The starting design is an 82-residue minibinder set against the methanogenic corrinoid protein MtbC1, or possibly just one domain of it. It lays its helix across the target's helices, with its strands adding contacts to one side. All structures and outcomes here are computed rather than measured, so read every effect on binding as a prediction.

Target sequence: MTKEKMLKEIAENLVEMEPENVVKLCNEALNLGILPEEIIDNGLIAGMDEVGKLYEEEEYFVPEVLICADALYAGLDVVKPHITTEDATKPIKVVIGVVQGDTHDIGKIL

Starting binder sequence: SISEYYELVLEVDITLVDDKGLRIDVRARAYRSKKTGIIRGIIRLRSNKGDVMIRRLEAKTVRYIEFQVITYIMVFHKLVSN

Predicted complex (target, then binder):
């Protein structure tokens, strides 16, 4: 199974609210040598992006989103021990100041 | 000026604190291209333990960008928690 196919299956199973399958697929991806960052960004987070689309389209509602978030957390539990601390060397310095936005309530949700 | 081509549509500067004393600074900026309508941005998350995550944001709507920001906060918090 190719890397792209494995990552797609992780995303699809996250969207389908299958946390046990997400765990299984994350373990398989690690065993195939797929980097933890790729599993997170291109599998788990890619799946959550699709969940966000379904939520905006009113195909998914809060209950579905929460189960998908549980699948995200389950996958992250698998991947987290495999993250190396030595790869924190590429910060992106993008500073664009200013103003506007009505996003101060995001912190209260957590 | 940059405002002729881009509109700032998201600006986040917050600090989140969990019940264990972990502090996460979140800074995000996203701009809509007036030409294409595509929103692009950057999110930076930093913990009081020195962890950093920087990622690109890209979506067609502000609601998608907000969902992405929340997703990155959840991911970062989970990864840096004990």
């Amino acid at each position: 199974m190719t890397k792209e196919k494995m990552l797609k299956e992780i995303a699809e199973n996250l969207v389908e609210m299958e946390p046990e399958n997400v765990v299984k697929l994350c373990n398989e991806a690690l065993n195939l040598g797929i980097l933890p960052e790729e599993i997170i960004d291109n599998g788990l987070i890619a799946g959550m992006d699709e969940v966000g689309k379904l939520y905006e389209e009113e195909e998914y509602f809060v209950p579905e989103v929460l189960i998908c978030a549980d699948a995200l957390y389950a996958g992250l539990d698998v991947v987290k021990p495999h993250i190396t601390t030595e790869d924190a060397t590429k910060p992106i310095k993008v500073v664009i100041g200013v103003v506007q936005g009505d996003t101060h309530d995001i912190g209260k949700i957590l | 000026s940059i405002s002729e081509y881009y509109e700032l549509v998201l600006e986040v500067d917050i600090t989140l604190v969990d019940d264990k004393g972990l502090r996460i600074d979140v800074r995000a900026r996203a701009y809509r291209s007036k030409k294409t309508g595509i929103i692009r941005g950057i999110i930076r998350l930093r913990s009081n333990k020195g962890d950093v995550m920087i990622r690109r944001l890209e979506a067609k709507t502000v609601r998608y960008i907000e969902f992405q920001v929340i997703t990155y906060i959840m991911v970062f918090h989970k990864l840096v928690s004990n």

Along the binder's helix, Tyr64, Phe67, Thr71, Tyr72, Met74, Val75 and Leu79 rest on a largely nonpolar stretch of the target that includes Ile40, Ile45, Met48, Gly52, Tyr73 and Leu76. The binder's Arg55 forms salt bridges with the target's Glu37 and Asp41, and its Lys78 forms one with Asp77. Each candidate makes one swap in the current lead, meaning the best design so far, which at first is the starting design.

## Candidate 1: Phe67→Arg

Q: What happens when Phe67→Arg puts a positive charge in the binder's helix?

A: The swap is predicted to be harmful, and the starting design remains the lead. Phe67 lies against the target's Met48, Val51, Gly52 and Val65, whereas the arginine version cannot be placed on the target with confidence. A charged group pays heavily for leaving water, and this greasy patch probably offers little in return.

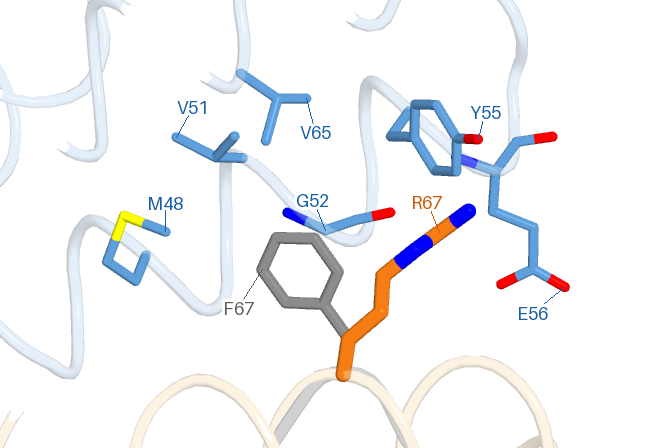
Phe67→Arg, with the variant laid onto the earlier pose near the target's Met48, Val51, Gly52 and Val65; the old side chain is gray, the new one orange and target residues blue. These views use one predicted model apiece and draw its polar contacts as dashes; the discussion ignores those that don't recur across predictions.

## Candidate 2: Ile54→Met

Q: How does Ile54→Met, on the binder's fourth strand, compare?

A: It is level by the score, so the lead is unchanged. Ile54 packs against the target's Ile92, while methionine only grazes Asp102 in a shifted pose. The binder's Leu79 also loses touch with the target's Ile83. Neither lost contact seems essential to this design.

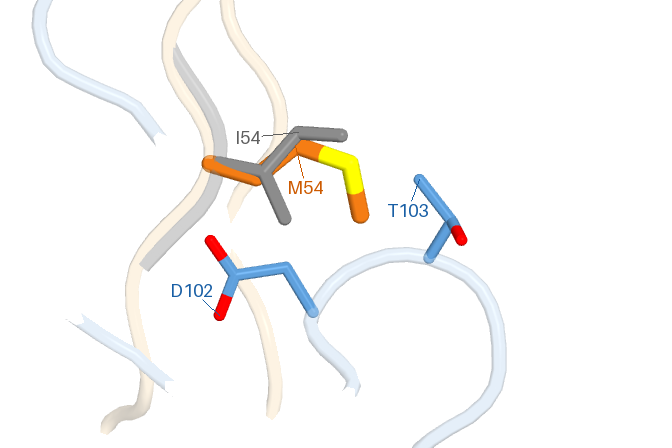
Ile54→Met, with the old binder laid onto the new pose, near the target's Asp102 and Thr103.

## Candidate 3: Phe67→Leu

Q: What does Phe67→Leu, from one nonpolar side chain to another, do in the helix?

A: This candidate is inferior by the score and is set aside. As with arginine, no reliable pose emerges to replace phenylalanine's fit against the target's Met48, Val51, Gly52 and Val65. Nonpolar character alone thus seems insufficient. The patch may need the broad, flat face of an aromatic ring, which leucine lacks.

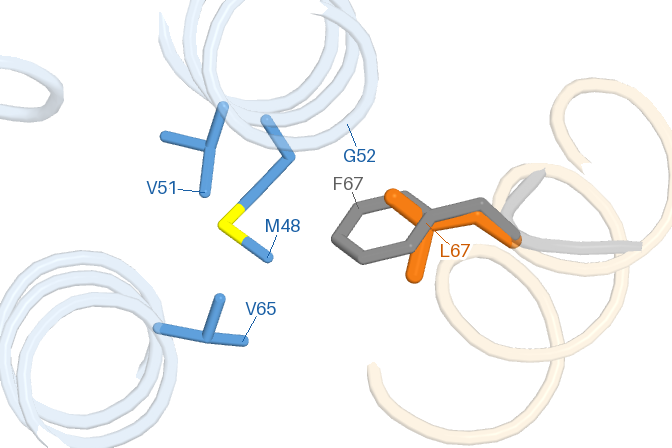
Phe67→Leu, with the variant laid onto the earlier pose beside the target's Met48, Val51, Gly52 and Val65.

## Candidate 4: Glu66→Asp

Q: What follows from shortening an acidic side chain in the helix with Glu66→Asp?

A: The swap is predicted to be harmless, though it brings no gain and is not kept. The pose moves, but neither residue holds a steady contact with the target. Even next door to a sensitive position, a side chain can apparently change at little cost.

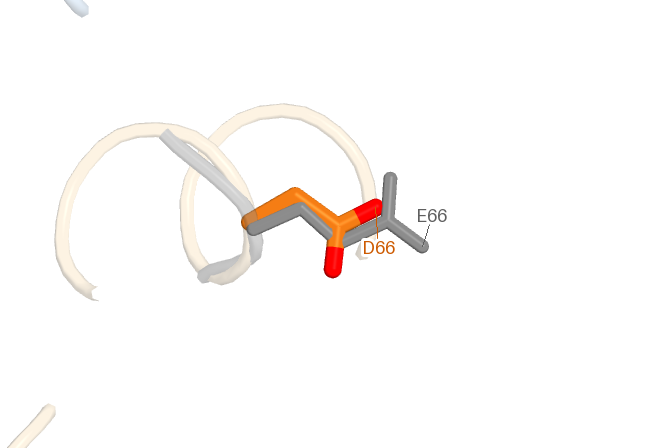
Glu66→Asp, with the old binder laid onto the new pose and no target residue near enough to draw.

## Candidate 5: Tyr72→Glu

Q: How does the design fare with Tyr72→Glu, farther along the helix?

A: It is inferior by the score, and the lead stays. Tyr72 rests on the target's Ile45, and with glutamate the modelled pose becomes uncertain. A carboxylate is a poor substitute for a ring against isoleucine, and the target's nearby Asp41 may repel it as well.

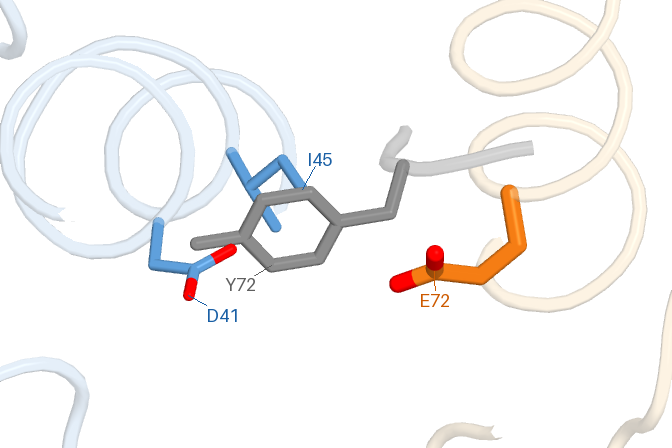
Tyr72→Glu beside the target's Asp41 and Ile45.

## Candidate 6: Lys78→Phe

Q: What is the effect of Lys78→Phe, near the end of the helix?

A: The swap is predicted to be helpful, and this candidate becomes the current lead. Lys78 packs against the target's Leu76 and forms a salt bridge with Asp77. In a shifted pose, phenylalanine gives up that bridge but lies against Tyr73, Leu76, Asp77 and Lys80, and the backbone hydrogen bond to Lys80 survives. An exposed salt bridge competes with water and is often worth little, so the wider packing plausibly outweighs it.

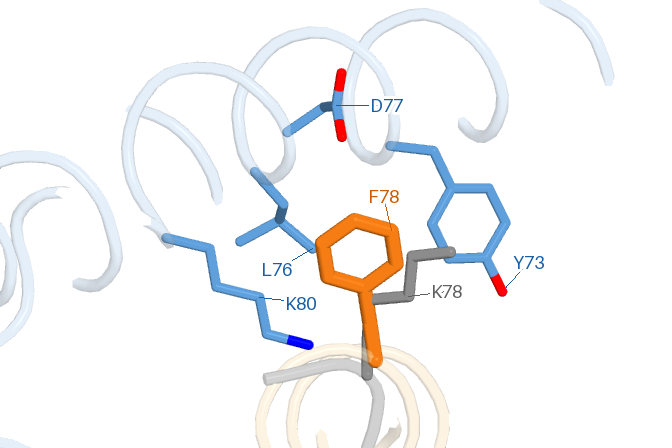
Lys78→Phe among the target's Tyr73, Leu76, Asp77 and Lys80.

## Candidate 7: Phe78→Gln

Q: What comes of Phe78→Gln, a neutral polar residue at the same position?

A: The result is inferior by the score, so Phe78 stays. As the pose adjusts, glutamine keeps the packing on the target's Tyr73 and Leu76 and the backbone bond to Lys80. It hydrogen-bonds to Asp77, but no longer packs against Asp77 or Lys80. Both lysine and glutamine offer Asp77 a polar partner and both trail phenylalanine, which suggests that covering this surface matters more.

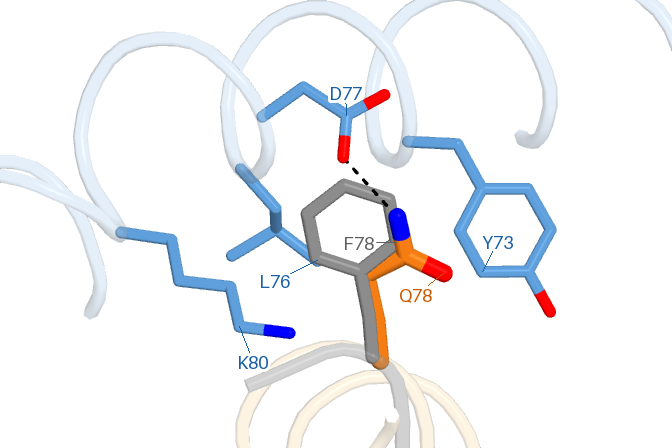
Phe78→Gln with the target's Tyr73, Leu76, Asp77 and Lys80.

## Candidate 8: Arg55→Lys

Q: Where does Arg55→Lys, on the fourth strand, leave the design?

A: It is predicted to be harmless, and the lead keeps its arginine. In the current lead, Arg55 forms a salt bridge with the target's Asp41 and leans on Ile92. Lysine preserves the bridge in a shifted pose and drops the Ile92 contact. Either positive side chain seems to serve, although an uncharged one is not tested here.

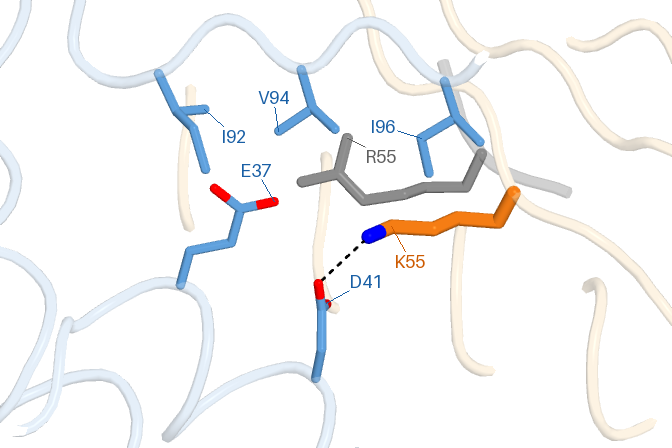
Arg55→Lys near the target's Glu37, Asp41, Ile92, Val94 and Ile96.

## Candidate 9: Tyr64→His

Q: What does exchanging rings with Tyr64→His do near the start of the helix?

A: This candidate is far superior by the score and takes over as the current lead. Tyr64 hydrogen-bonds to the backbone of the target's Asp49 and packs against Asp49, Gly52 and Lys53. The pose shifts, and histidine retains the backbone bond and the packing on Gly52 and Lys53, while a further hydrogen bond replaces the packing on Asp49. Its compact ring carries nitrogens that can donate hydrogen bonds, which probably suits this acidic spot.

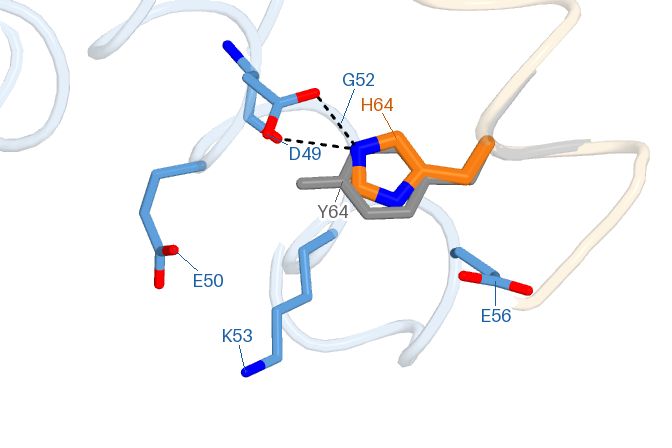
Tyr64→His beside the target's Asp49, Glu50, Gly52, Lys53 and Glu56.

## Candidate 10: Glu11→Arg

Q: What happens when Glu11→Arg reverses a charge on the first strand?

A: The candidate ties with the lead by the score and is not carried forward. Glu11 touches the target's Val98 in the starting design, but has no lasting contact in the current lead. Arginine finds none either, despite a change in pose, which likely explains why the charge makes so little difference.

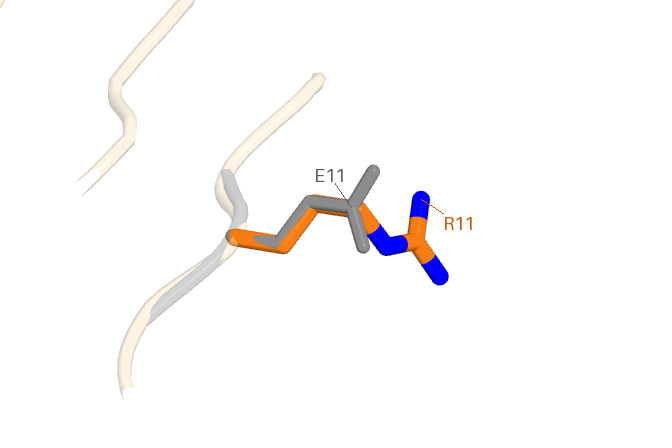
Glu11→Arg, with the old binder laid onto the new pose and no target residue within drawing range.

## Candidate 11: Phe67→Trp

Q: How does a larger ring, Phe67→Trp, perform in the helix?

A: The swap is predicted to be harmless but no real advance, so Phe67 remains. Phenylalanine now covers the target's Met48, Val51, Gly52, Tyr55 and Val65. Tryptophan covers the same residues in a shifted pose and adds a hydrogen bond to the Met48 backbone, without evident benefit. Set beside arginine and leucine, this supports the idea that an aromatic face is what the patch needs.

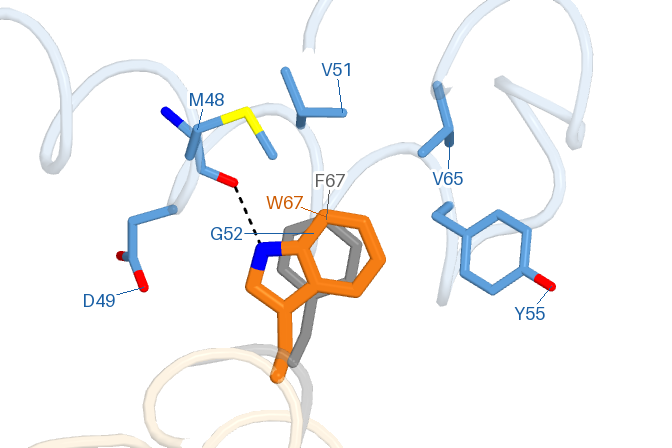
Phe67→Trp against the target's Met48, Asp49, Val51, Gly52, Tyr55 and Val65.

## Candidate 12: Thr71→Asn

Q: What does Thr71→Asn do in the middle of the helix?

A: It is predicted to be harmful, and the lead keeps threonine. Thr71 nestles against the target's Ile45 and Met48, whereas asparagine merely brushes Met48 and Asp49. The pose moves, and the binder's Phe67 loses the target's Val51. Threonine's methyl group probably supplies a small nonpolar contact that an amide cannot reproduce.

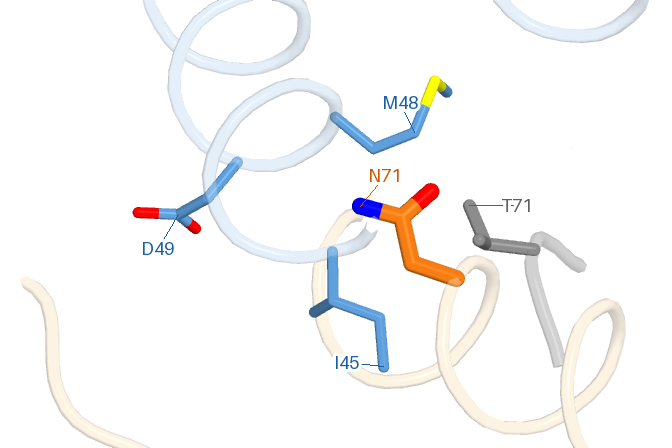
Thr71→Asn near the target's Ile45, Met48 and Asp49.

## Candidate 13: Val75→Met

Q: What is the result of lengthening a nonpolar helix residue with Val75→Met?

A: The candidate is far inferior by the score, so Val75 stays. Valine sits among the target's Ile45, Leu72 and Leu76. Methionine keeps Ile45 and Leu76 but reaches Ile40 instead of Leu72. The pose shifts and its binder neighbors lose contacts too: Thr71 parts from the target's Ile45, and Leu79 from Ile40. The longer side chain likely overfills a snug site and unsettles the helix around it.

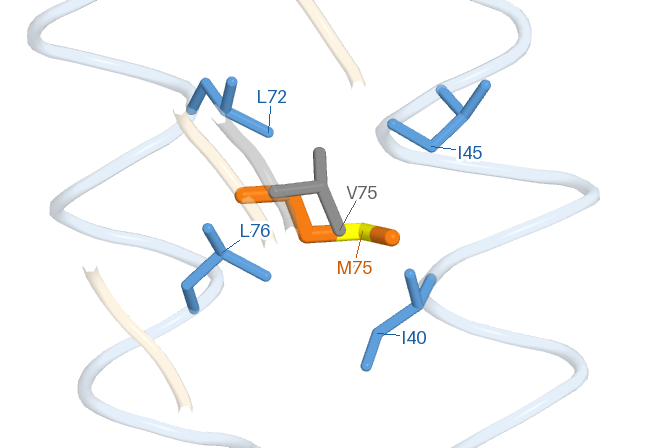
Val75→Met among the target's Ile40, Ile45, Leu72 and Leu76.

## Candidate 14: Ile2→Glu

Q: How does Ile2→Glu, in the loop at the binder's N-terminus, turn out?

A: It is superior by the score, and this candidate becomes the current lead. Ile2 only skims the target from Val99 to Asp102, and glutamate makes no steady contact at all. The pose shifts, and the binder's Thr71 loses the target's Ile45. These contacts do not explain the gain. A charged residue may simply suit an exposed position, but that is conjecture.

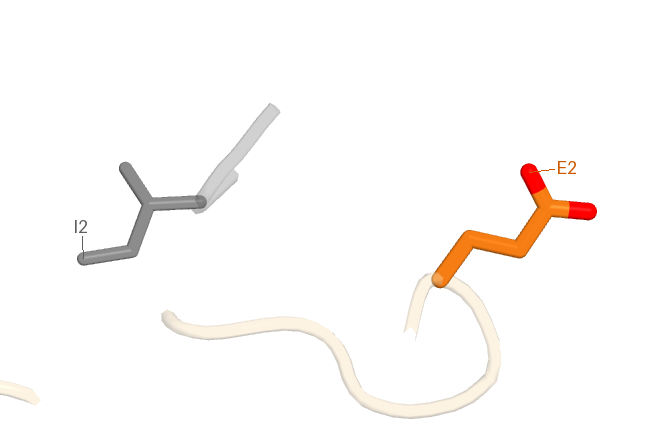
Ile2→Glu, with the old binder laid onto the new pose and no target residue close enough to show.

## Candidate 15: Arg63→Lys

Q: What changes with Arg63→Lys, early in the helix?

A: Little changes by the score, and the lead stands. Arg63 lies against the target's Glu56, and lysine touches both Glu56 and Tyr55 in a shifted pose. Both side chains are long and positively charged, which may make them interchangeable beside this acidic residue.

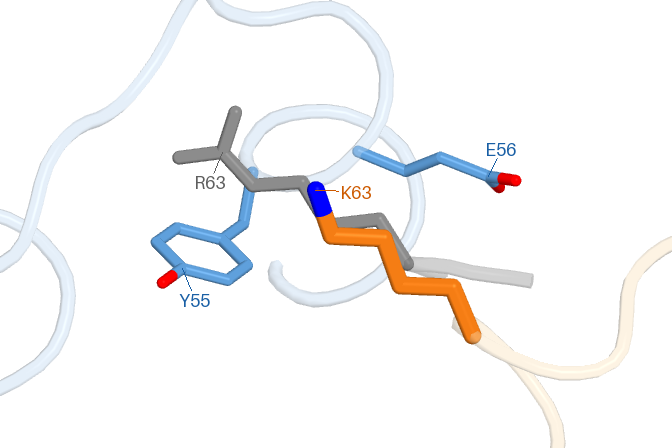
Arg63→Lys next to the target's Tyr55 and Glu56.

## Candidate 16: Ile54→Trp

Q: What does Ile54→Trp bring to the fourth strand?

A: The swap is predicted to be harmful and is not kept. Ile54 now packs against the target's Val94, while tryptophan makes only glancing contact with Pro91 and Val94. In the shifted pose, the binder's Thr71 regains the target's Ile45 and Leu79 gains a backbone hydrogen bond to Lys80, yet these do not make up the loss. Since flexible methionine is tolerated here in the starting design, the bulky, rigid ring may be the difficulty.

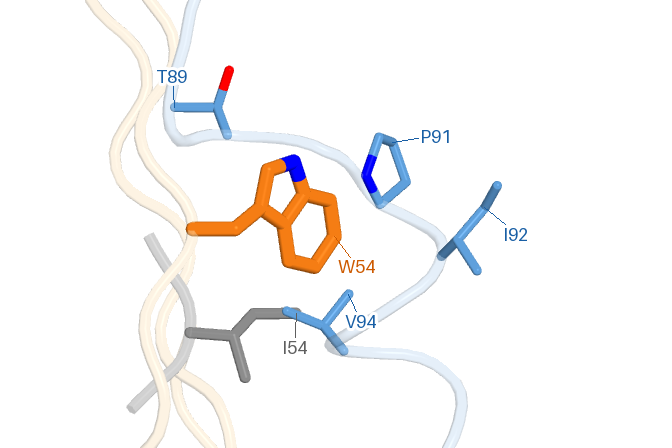
Ile54→Trp near the target's Thr89, Pro91, Ile92 and Val94.

## The final design

The best design overall is candidate 14, which carries Lys78→Phe, Tyr64→His and Ile2→Glu. It is far superior to the starting design by the score, and its interface is predicted with confidence.

Final binder sequence: SESEYYELVLEVDITLVDDKGLRIDVRARAYRSKKTGIIRGIIRLRSNKGDVMIRRLEAKTVRHIEFQVITYIMVFHFLVSN

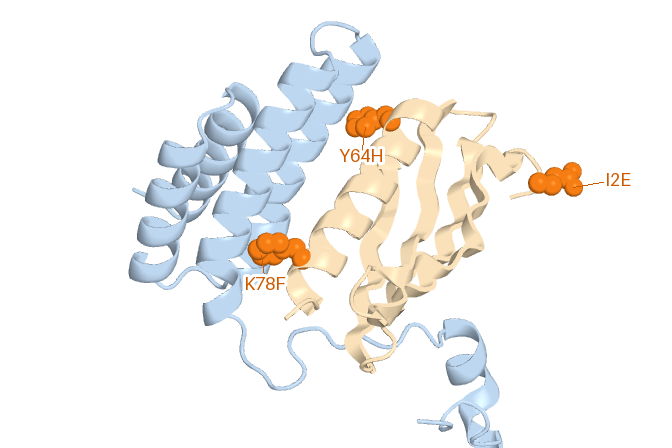
The whole final complex, with the target pale blue, the binder pale orange and the side chains that differ from the start as orange spheres.

## What this target wants

The predictions favor a helix whose side chains match the target's nonpolar stretch in size and shape. Binder position 67 does best with an aromatic ring, phenylalanine or tryptophan, over the target's Met48, Val51, Gly52, Tyr55 and Val65. Position 75 favors compact valine among Ile45, Leu72 and Leu76. Threonine at 71 and tyrosine at 72 are worth keeping against Met48 and Ile45 respectively, and phenylalanine at 78 is preferred across Tyr73, Leu76, Asp77 and Lys80.

Among the polar contacts, the predictions strongly favor histidine at binder position 64, hydrogen-bonded to the target's Asp49. Arginine or lysine serves at 55, opposite Asp41, and at 63, beside Glu56. The binder's Thr61, Gln68, Met74, Leu79 and Ser81 also contact the target, but no swap tests them. Away from the interface, positions 11 and 66 tolerate the swaps tried, and glutamate is favored at 2 for unclear reasons.

The modelled results argue against arginine or leucine at 67, asparagine at 71, glutamate at 72, lysine or glutamine at 78, and tryptophan at 54. Above all, they discourage lengthening valine to methionine at 75, where close fit appears to count for more than added nonpolar bulk.